Mutating a nanobody against a bacterial DUF1320 domain-containing protein

Target, the DUF1320 domain-containing protein: MAYCTLTEIKDRIPEENLIQLTDDDNRGIVDQGKVDAAILDADEVIDGYLRGRYTLPLSPVPALLNKISIDIAVFNLYSRKLEFEMAEVIKDRHKNALKLLTQIQSGTVTLGTASGETPEPGQYKTNKTSDDKTFDKDTLDKY

Starting nanobody, numbered sequentially along the chain: DVQLVESGGGLVQPGGSLRLSCAASESPVRFSNMAWYRQGPGEQRELVAVIFAGGTTNYADSVKGRFTISRDNAKNMVYLLMSNLRPEDTAVYYCNRLGLDPWGQGTQVTVSS

The predicted pose of the binder on its target:
């Protein structure tokens, strides 16, 4: 199961951009197979960070992971074509998504703990936890 | 922190080949989006090739068909096989996590005219 859907990606990227980013064969349409591949690539990144702390797959998908997957998949799609200037907000969202995954891997941010639970958005920790700038060696040590 | 060490650069004649290597420490490449960038004299750093965590690859138009990005998950290495090299491929080549800090020192590739 993907952490986000094709529809969610289509809602984030204008169709004409999706055509330009995916239409390697010049058919004039969005190549949905390339969008699916970008989503799968994002899934592998997320699973890589979670595998040491969570039993996968997670069901239902936590809202935080849905956001993270969208931001990574969008970045992956724009990375397909170098003639597109990538907007700073896309780069920043990707960078922030990876920071969140590091925090989830270390346990600084939790997703509600067990497979089969429905994590609530409020379980992403309080502002206190997000203000903790000393994400220590735990993240590095898990690799 | 992640450390990235590029190697394999050198002087080569036009039409020649080189294989660049990137050793990553502190982070498995199998779960990372990895890329090669290059920067020529007086130019901005440009993305050359990417290999995504799921195995999808993509290339700049200027190198398609000549360059191949790959990775070896067991050795935690990323490679760039460059063939049919041209003088315009002369640059410092960097391995990187798709634009994230930190950057390595790079490896110089010089294609003599």
């Amino acid at each position: 199961m993907a952490y986000c859907t094709l529809t969610e990606i289509k809602d984030r990227i204008p169709e004409e951009n999706l055509i330009q980013l995916t239409d390697d064969d010049n058919r004039g349409i969005v190549d949905q197979g390339k969008v699916d591949a970008a989503i799968l690539d994002a899934d592998e990144v997320i699973d890589g960070y979670l595998r040491g702390r969570y039993t996968l797959p997670l069901s239902p998908v936590p809202a935080l992971l849905n956001k993270i997957s969208i931001d990574i998949a969008v970045f992956n799609l724009y990375s397909r074509k170098l003639e597109f200037e990538m907007a700073e907000v896309i780069k920043d969202r990707h960078k922030n998504a990876l920071k969140l995954l590091t925090q989830i891997q270390s346990g600084t941010v939790t997703l509600g703990t067990a497979s089969g639970e429905t994590p609530e958005p409020g379980q992403y920790k309080t502002n206190k936890t997000s203000d903790d700038k000393t994400f220590d060696k735990d993240t590095l040590d898990k690799y | 922190d992640v450390q990235l060490v590029e190697s394999g650069g050198g002087l080569v004649q036009p039409g020649g080949s080189l294989r660049l290597s990137c050793a990553a420490s502190e982070s498995p490449v199998r779960f990372s989006n990895m890329a090669w960038y290059r920067q020529g004299p007086g130019e901005q750093r440009e993305l050359v090739a990417v290999i995504f965590a799921g195995g999808t690859t993509n290339y700049a138009d200027s190198v398609k068909g000549r360059f191949t990005i790959s990775r070896d998950n067991a050795k935690n290495m990323v490679y760039l096989l460059m063939s049919n090299l041209r003088p315009e491929d002369t640059a410092v080549y960097y391995c990187n996590r798709l634009g994230l800090d930190p950057w390595g020192q790079g490896t110089q590739v010089t294609v003599s005219s």

Every statement about binding here is inferred from predicted structures, and nothing has been measured.

Step 1. What F52Y does, basically, is give predicted binding a large boost. The binder's Phe52, in CDR2, rests against the target's helical residues Asp41, Asn76 and Ser79, a polar setting for a plain aromatic ring. Tyrosine still leans on Asp41 and Asn76, and adds hydrogen bonds to Ser79 and the Asn76 backbone. The new hydroxyl probably explains the gain, which comes even though the binder's Asn58 loses its bond to the Ser79 backbone. This design becomes the incumbent, the best so far and the base for the next mutation.

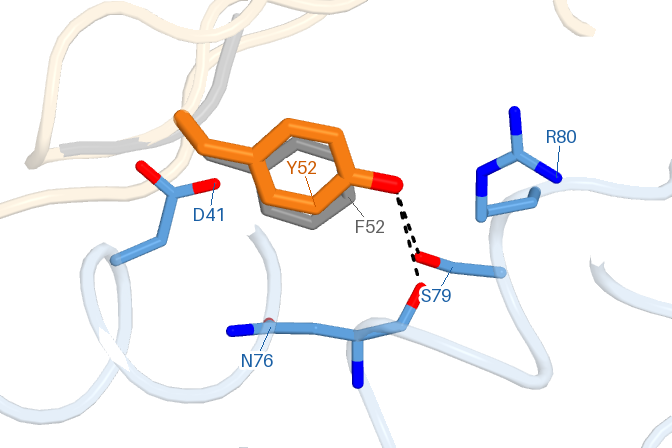
F52Y beside target Asp41, Asn76, Ser79 and Arg80, with the old side chain in gray, the new one in orange and target residues in blue. Throughout, dashed lines are the polar contacts of just the one model drawn; the discussion ignores those that don't recur across predictions.

Step 2. Now, when it comes to T56V, predicted binding gets much worse. In the incumbent, Thr56 of CDR2 hydrogen-bonds to the target's Asp41. Valine has almost the same shape, but offers that carboxylate a methyl group in place of a hydroxyl. The mutant cannot be placed reliably on the target, so its contacts are unknown, though the missing hydroxyl is the likely cause. Thr56 stays.

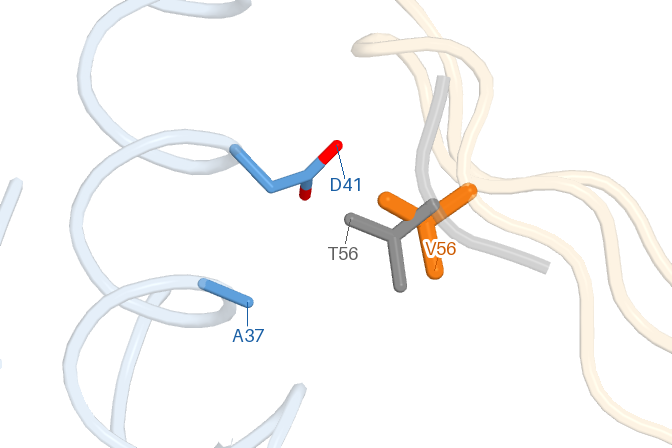
T56V with target Ala37 and Asp41.

Step 3. Introducing N58Q into the binder leaves its predicted affinity about the same. Asn58, also in CDR2, forms a hydrogen bond with the backbone of the target's Arg80. Glutamine carries the same amide one carbon farther out, and simply lies against Arg80 without making that bond. Either the bond is worth little or the new contact makes up for it. The incumbent keeps Asn58.

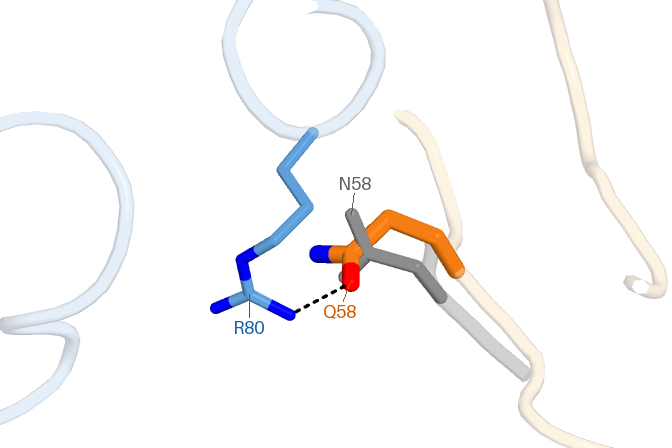
N58Q with target Arg80.

Step 4. What G99F does, basically, is strengthen predicted binding greatly. Gly99 in CDR3 has no side chain and makes no consistent contact with the target. Phenylalanine reaches the target's Phe75, Ser79 and Met86, and the binder's Phe31 in CDR1 also picks up a contact with target Tyr49. An aromatic ring and a methionine are good partners for a phenyl group, so the gain plausibly comes from covering nonpolar surface that was going unused. The incumbent now carries F52Y and G99F.

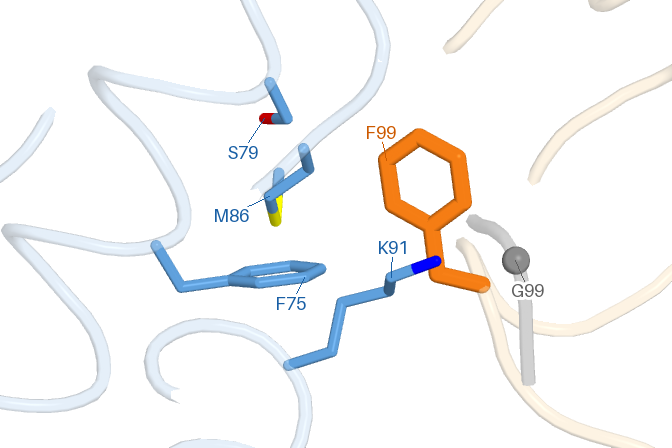
G99F among target Phe75, Ser79, Met86 and Lys91.

Step 5. Now, when it comes to Y52N, modelled binding falls sharply. The binder's Tyr52 combines ring contact with target Asp41 and Asn76 and hydrogen bonds to Asn76 and Ser79. Asparagine can form hydrogen bonds too, but it is much shorter and has no ring. The prediction gives no trustworthy arrangement of the complex, so we can only infer that polarity without tyrosine's reach and bulk is not enough. Tyr52 is retained.

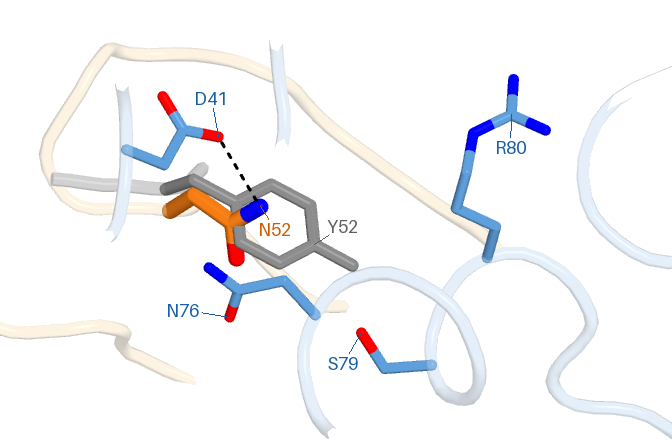
Y52N with target Asp41, Asn76, Ser79 and Arg80.

Step 6. Introducing L98D into the binder decreases its predicted affinity. The binder's Leu98, in CDR3, sits against the target's Phe75. Aspartate leaves that ring and touches the target's own Leu98 instead. The binder's Phe99 loses contact with Ser79 and Met86, while its Phe31 trades Tyr49 for Arg51. A charged group is costly to strip of water beside nonpolar residues, which may be what unsettles the neighbouring contacts. The incumbent is unchanged.

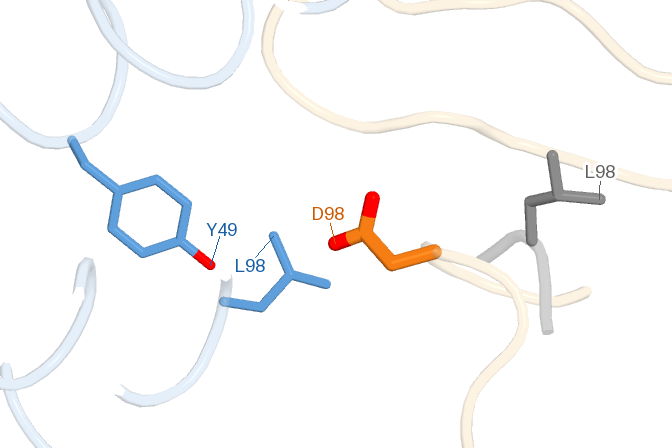
L98D with target Tyr49 and Leu98, the old binder superimposed on the new pose.

Step 7. What L100F does, basically, is reduce predicted binding. Leu100 of CDR3 lies along the target's Lys95, whose long hydrocarbon stem can serve as a nonpolar surface. Phenylalanine meets the target's Leu98 instead, and the binder's Phe99 slips away from Ser79. The larger, stiffer side chain seems to fit this spot less well, even though it is also hydrophobic. Leu100 stays.

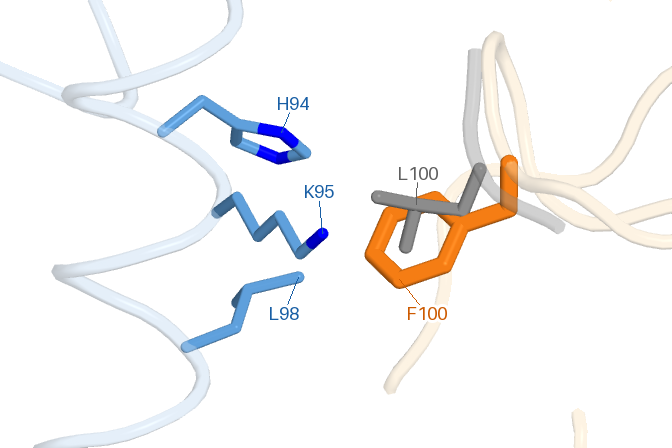
L100F with target His94, Lys95 and Leu98.

Step 8. Now, when it comes to R30L, predicted binding stays roughly where it was. Neither arginine nor leucine at this CDR1 position holds a lasting contact with the target. Elsewhere, the binder's Asn58 comes to touch target Leu82, with no clear benefit. Exchanging a positive charge for a nonpolar group presumably matters little because the side chain is not engaged. The mutation is not carried forward.

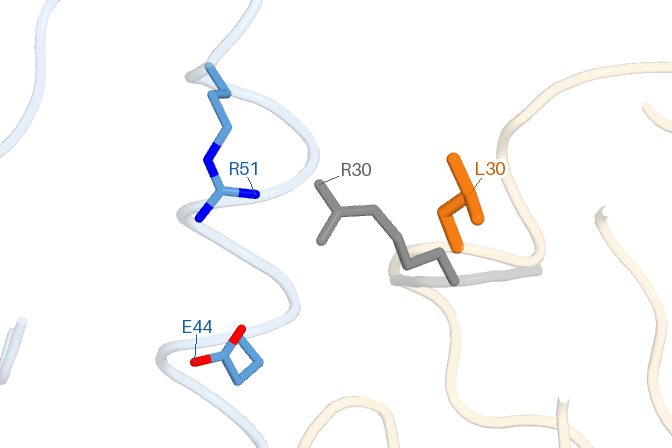
R30L with target Glu44 and Arg51.

Step 9. Introducing T56E into the binder greatly decreases its predicted affinity. Glutamate forms salt bridges with the target's Lys34 and Arg80, but it gives up the hydrogen bond from Thr56 to target Asp41 and brings a negative charge near that same acid. The binder's Phe31 also loses Tyr49. Like valine, glutamate lacks a hydroxyl to offer Asp41, and here repulsion probably adds to the cost. New salt bridges do not guarantee a better interface, and Thr56 remains.

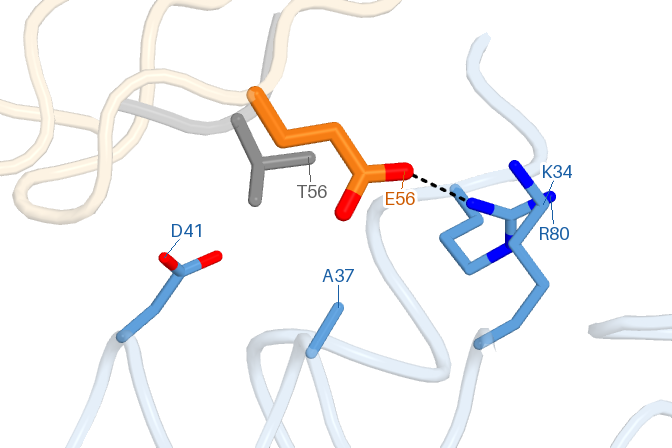
T56E among target Lys34, Ala37, Asp41 and Arg80.

Step 10. What Y52G does, basically, is weaken predicted binding severely. With the tyrosine ring and its hydrogen bonds gone, Gly52 only grazes the target's Asp41. The binder's Val50, Thr56 and Asn58 settle against Leu82, Asp41 and Arg80 respectively, but Asn58 loses its bond to the Arg80 backbone, Phe31 loses Tyr49 and Phe99 loses Ser79. These scattered changes suggest that Tyr52 helps seat the whole binder, and the incumbent keeps it.

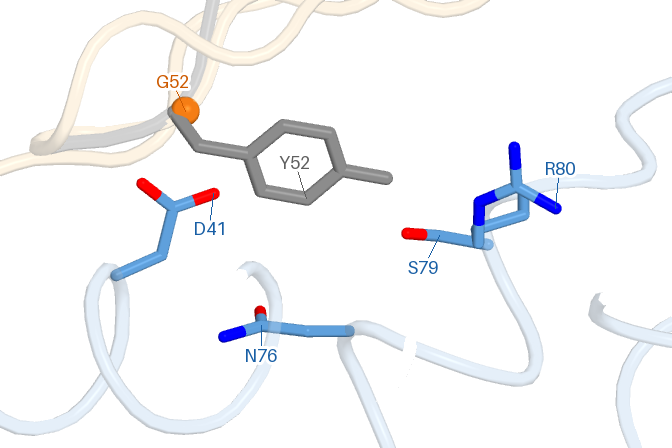
Y52G with target Asp41, Asn76, Ser79 and Arg80.

Step 11. Now, when it comes to N58Y, computed binding gets far worse. Tyrosine at this CDR2 position still hydrogen-bonds to the backbone of target Arg80, and adds close contact with Arg80 and Leu82. The only contact lost is the one between the binder's Phe31 and target Tyr49. The contacts do not explain so large a drop. Since glutamine is tolerated, one possibility is that a bulky ring here nudges the binder out of position. Asn58 stays.

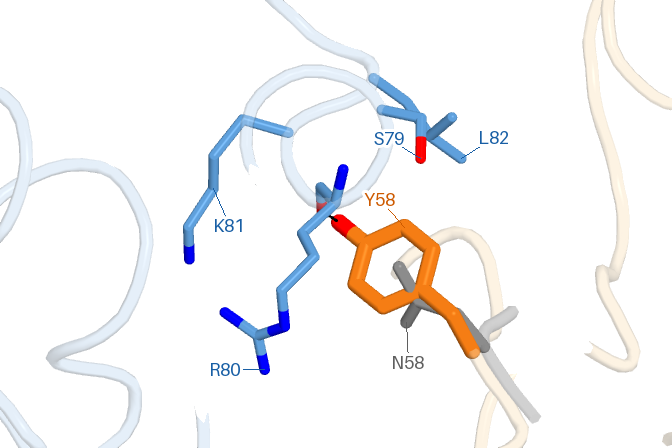
N58Y beside target Ser79, Arg80, Lys81 and Leu82.

Step 12. Introducing Y59N into the binder leaves its expected affinity essentially unchanged. Tyr59, at the end of CDR2, only brushes Leu82 in a target loop, and asparagine does the same. With so little contact, the ring apparently contributes little at the interface. The incumbent keeps Tyr59.

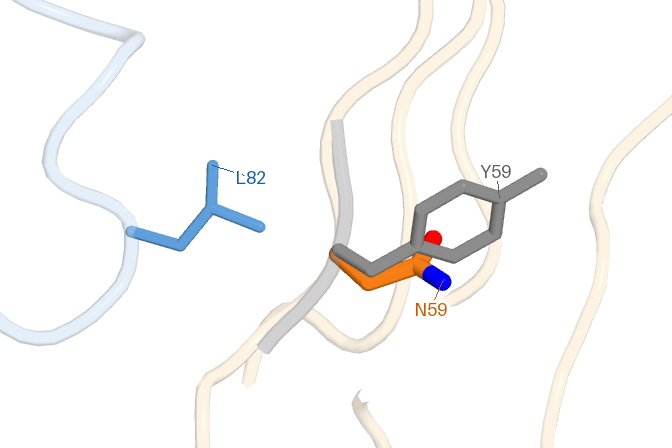
Y59N with target Leu82.

Step 13. What L98N does, basically, is leave predicted binding about as it was. Like aspartate, asparagine at this CDR3 position exchanges target Phe75 for target Leu98. The binder's Phe31 moves from Tyr49 to Arg51, and its Ala53 loses Val45. Phe99 gives up Ser79 but keeps Met86 and gains His94, while Leu100 gains the target's Leu98. Asparagine and aspartate are nearly the same size, so the penalty in step 6 probably owes more to the charge than to losing leucine. With no gain, the incumbent stands.

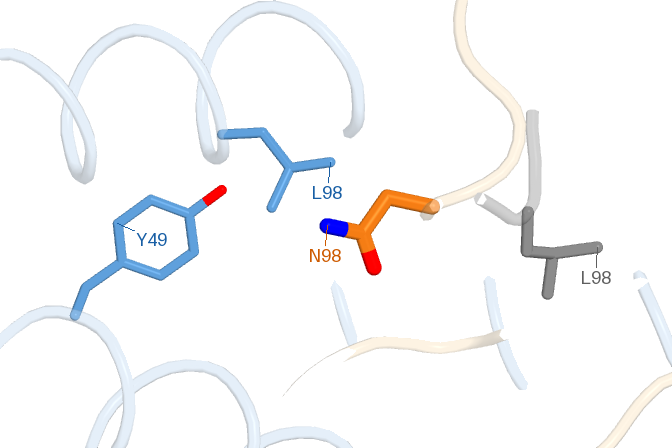
L98N with target Tyr49 and Leu98, the old binder overlaid on the new pose.

Step 14. Now, when it comes to G54P, predicted binding drops steeply. Gly54 in CDR2 uses its backbone to hydrogen-bond to the target's Asp41. Proline has no backbone NH to donate, and its ring rules out many of the turns that glycine can make. No dependable model of the complex emerges, so the lost bond, a distorted loop or both could be responsible. Gly54 is kept.

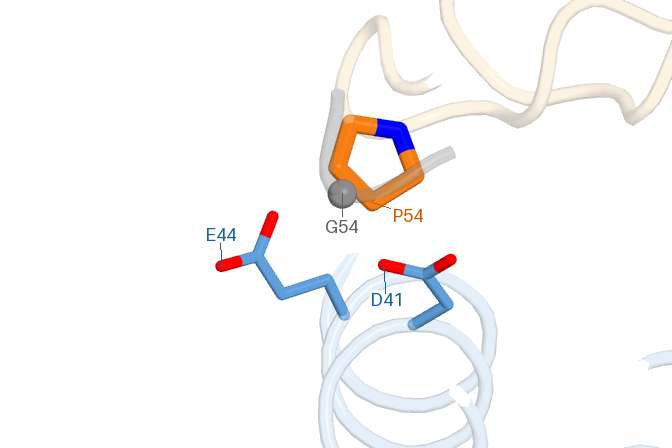
G54P with target Asp41 and Glu44.

Step 15. Introducing Y52F into the binder decreases its predicted affinity by a wide margin. This reverses step 1, now with Phe99 present. The ring lies against target Asp41, Asn76 and Ser79, but the hydrogen bonds are gone and the binder's Phe99 loses Ser79. The binder's Asn58 regains its bond to the Ser79 backbone and rests on Arg80, and its Val50 touches Leu82, none of which compensates. Only the hydroxyl has been removed, so its value holds with or without Phe99. Tyr52 stays.

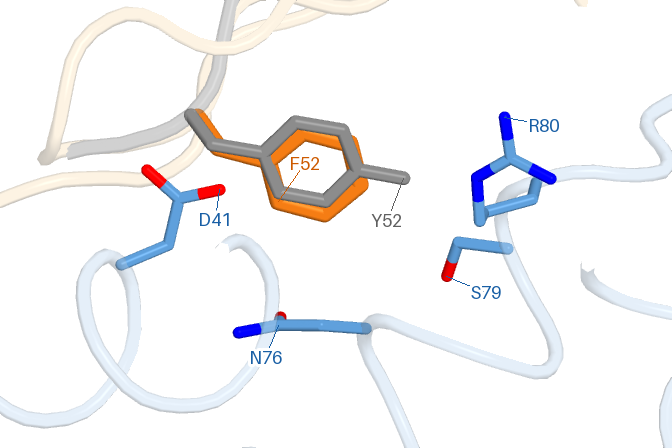
Y52F with target Asp41, Asn76, Ser79 and Arg80.

The best design overall is the incumbent from step 4, carrying F52Y and G99F. It is predicted to bind far better than the starting nanobody, and its interface is modelled with confidence.

Final sequence: DVQLVESGGGLVQPGGSLRLSCAASESPVRFSNMAWYRQGPGEQRELVAVIYAGGTTNYADSVKGRFTISRDNAKNMVYLLMSNLRPEDTAVYYCNRLFLDPWGQGTQVTVSS

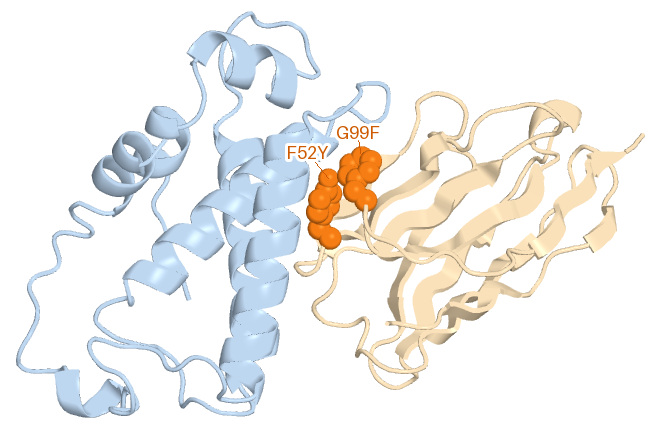
The whole final complex, with the target in pale blue, the binder in pale orange and the side chains that differ from the start as orange spheres.

The predictions favor a binder that meets the target's polar patch of Asp41, Asn76 and Ser79 with well-placed hydrogen bonds from CDR2. Position 52 needs both a ring and a hydroxyl, since phenylalanine, asparagine and glycine all fall far short of tyrosine. Target Asp41 is held by binder Thr56 and the backbones of Gly54 and Gly55, which argues for keeping a small hydroxyl-bearing side chain at 56 and glycine at 54.

In CDR3, the predictions favor phenylalanine at 99, against target Phe75, Ser79 and Met86. Beside it, position 98 does about equally well with leucine or uncharged asparagine, and position 100 prefers leucine to phenylalanine. Binder Phe31, Asn33, Leu47 and Ala53 also touch the target, but their preferences are untested. Positions 30 and 59 tolerate the changes tried, and 58 accepts either amide.

The changes to avoid, by these predictions, are any that remove the hydroxyl at 52 or 56, put an acid at 56 or 98, place proline at 54, or add an aromatic ring at 58 or 100.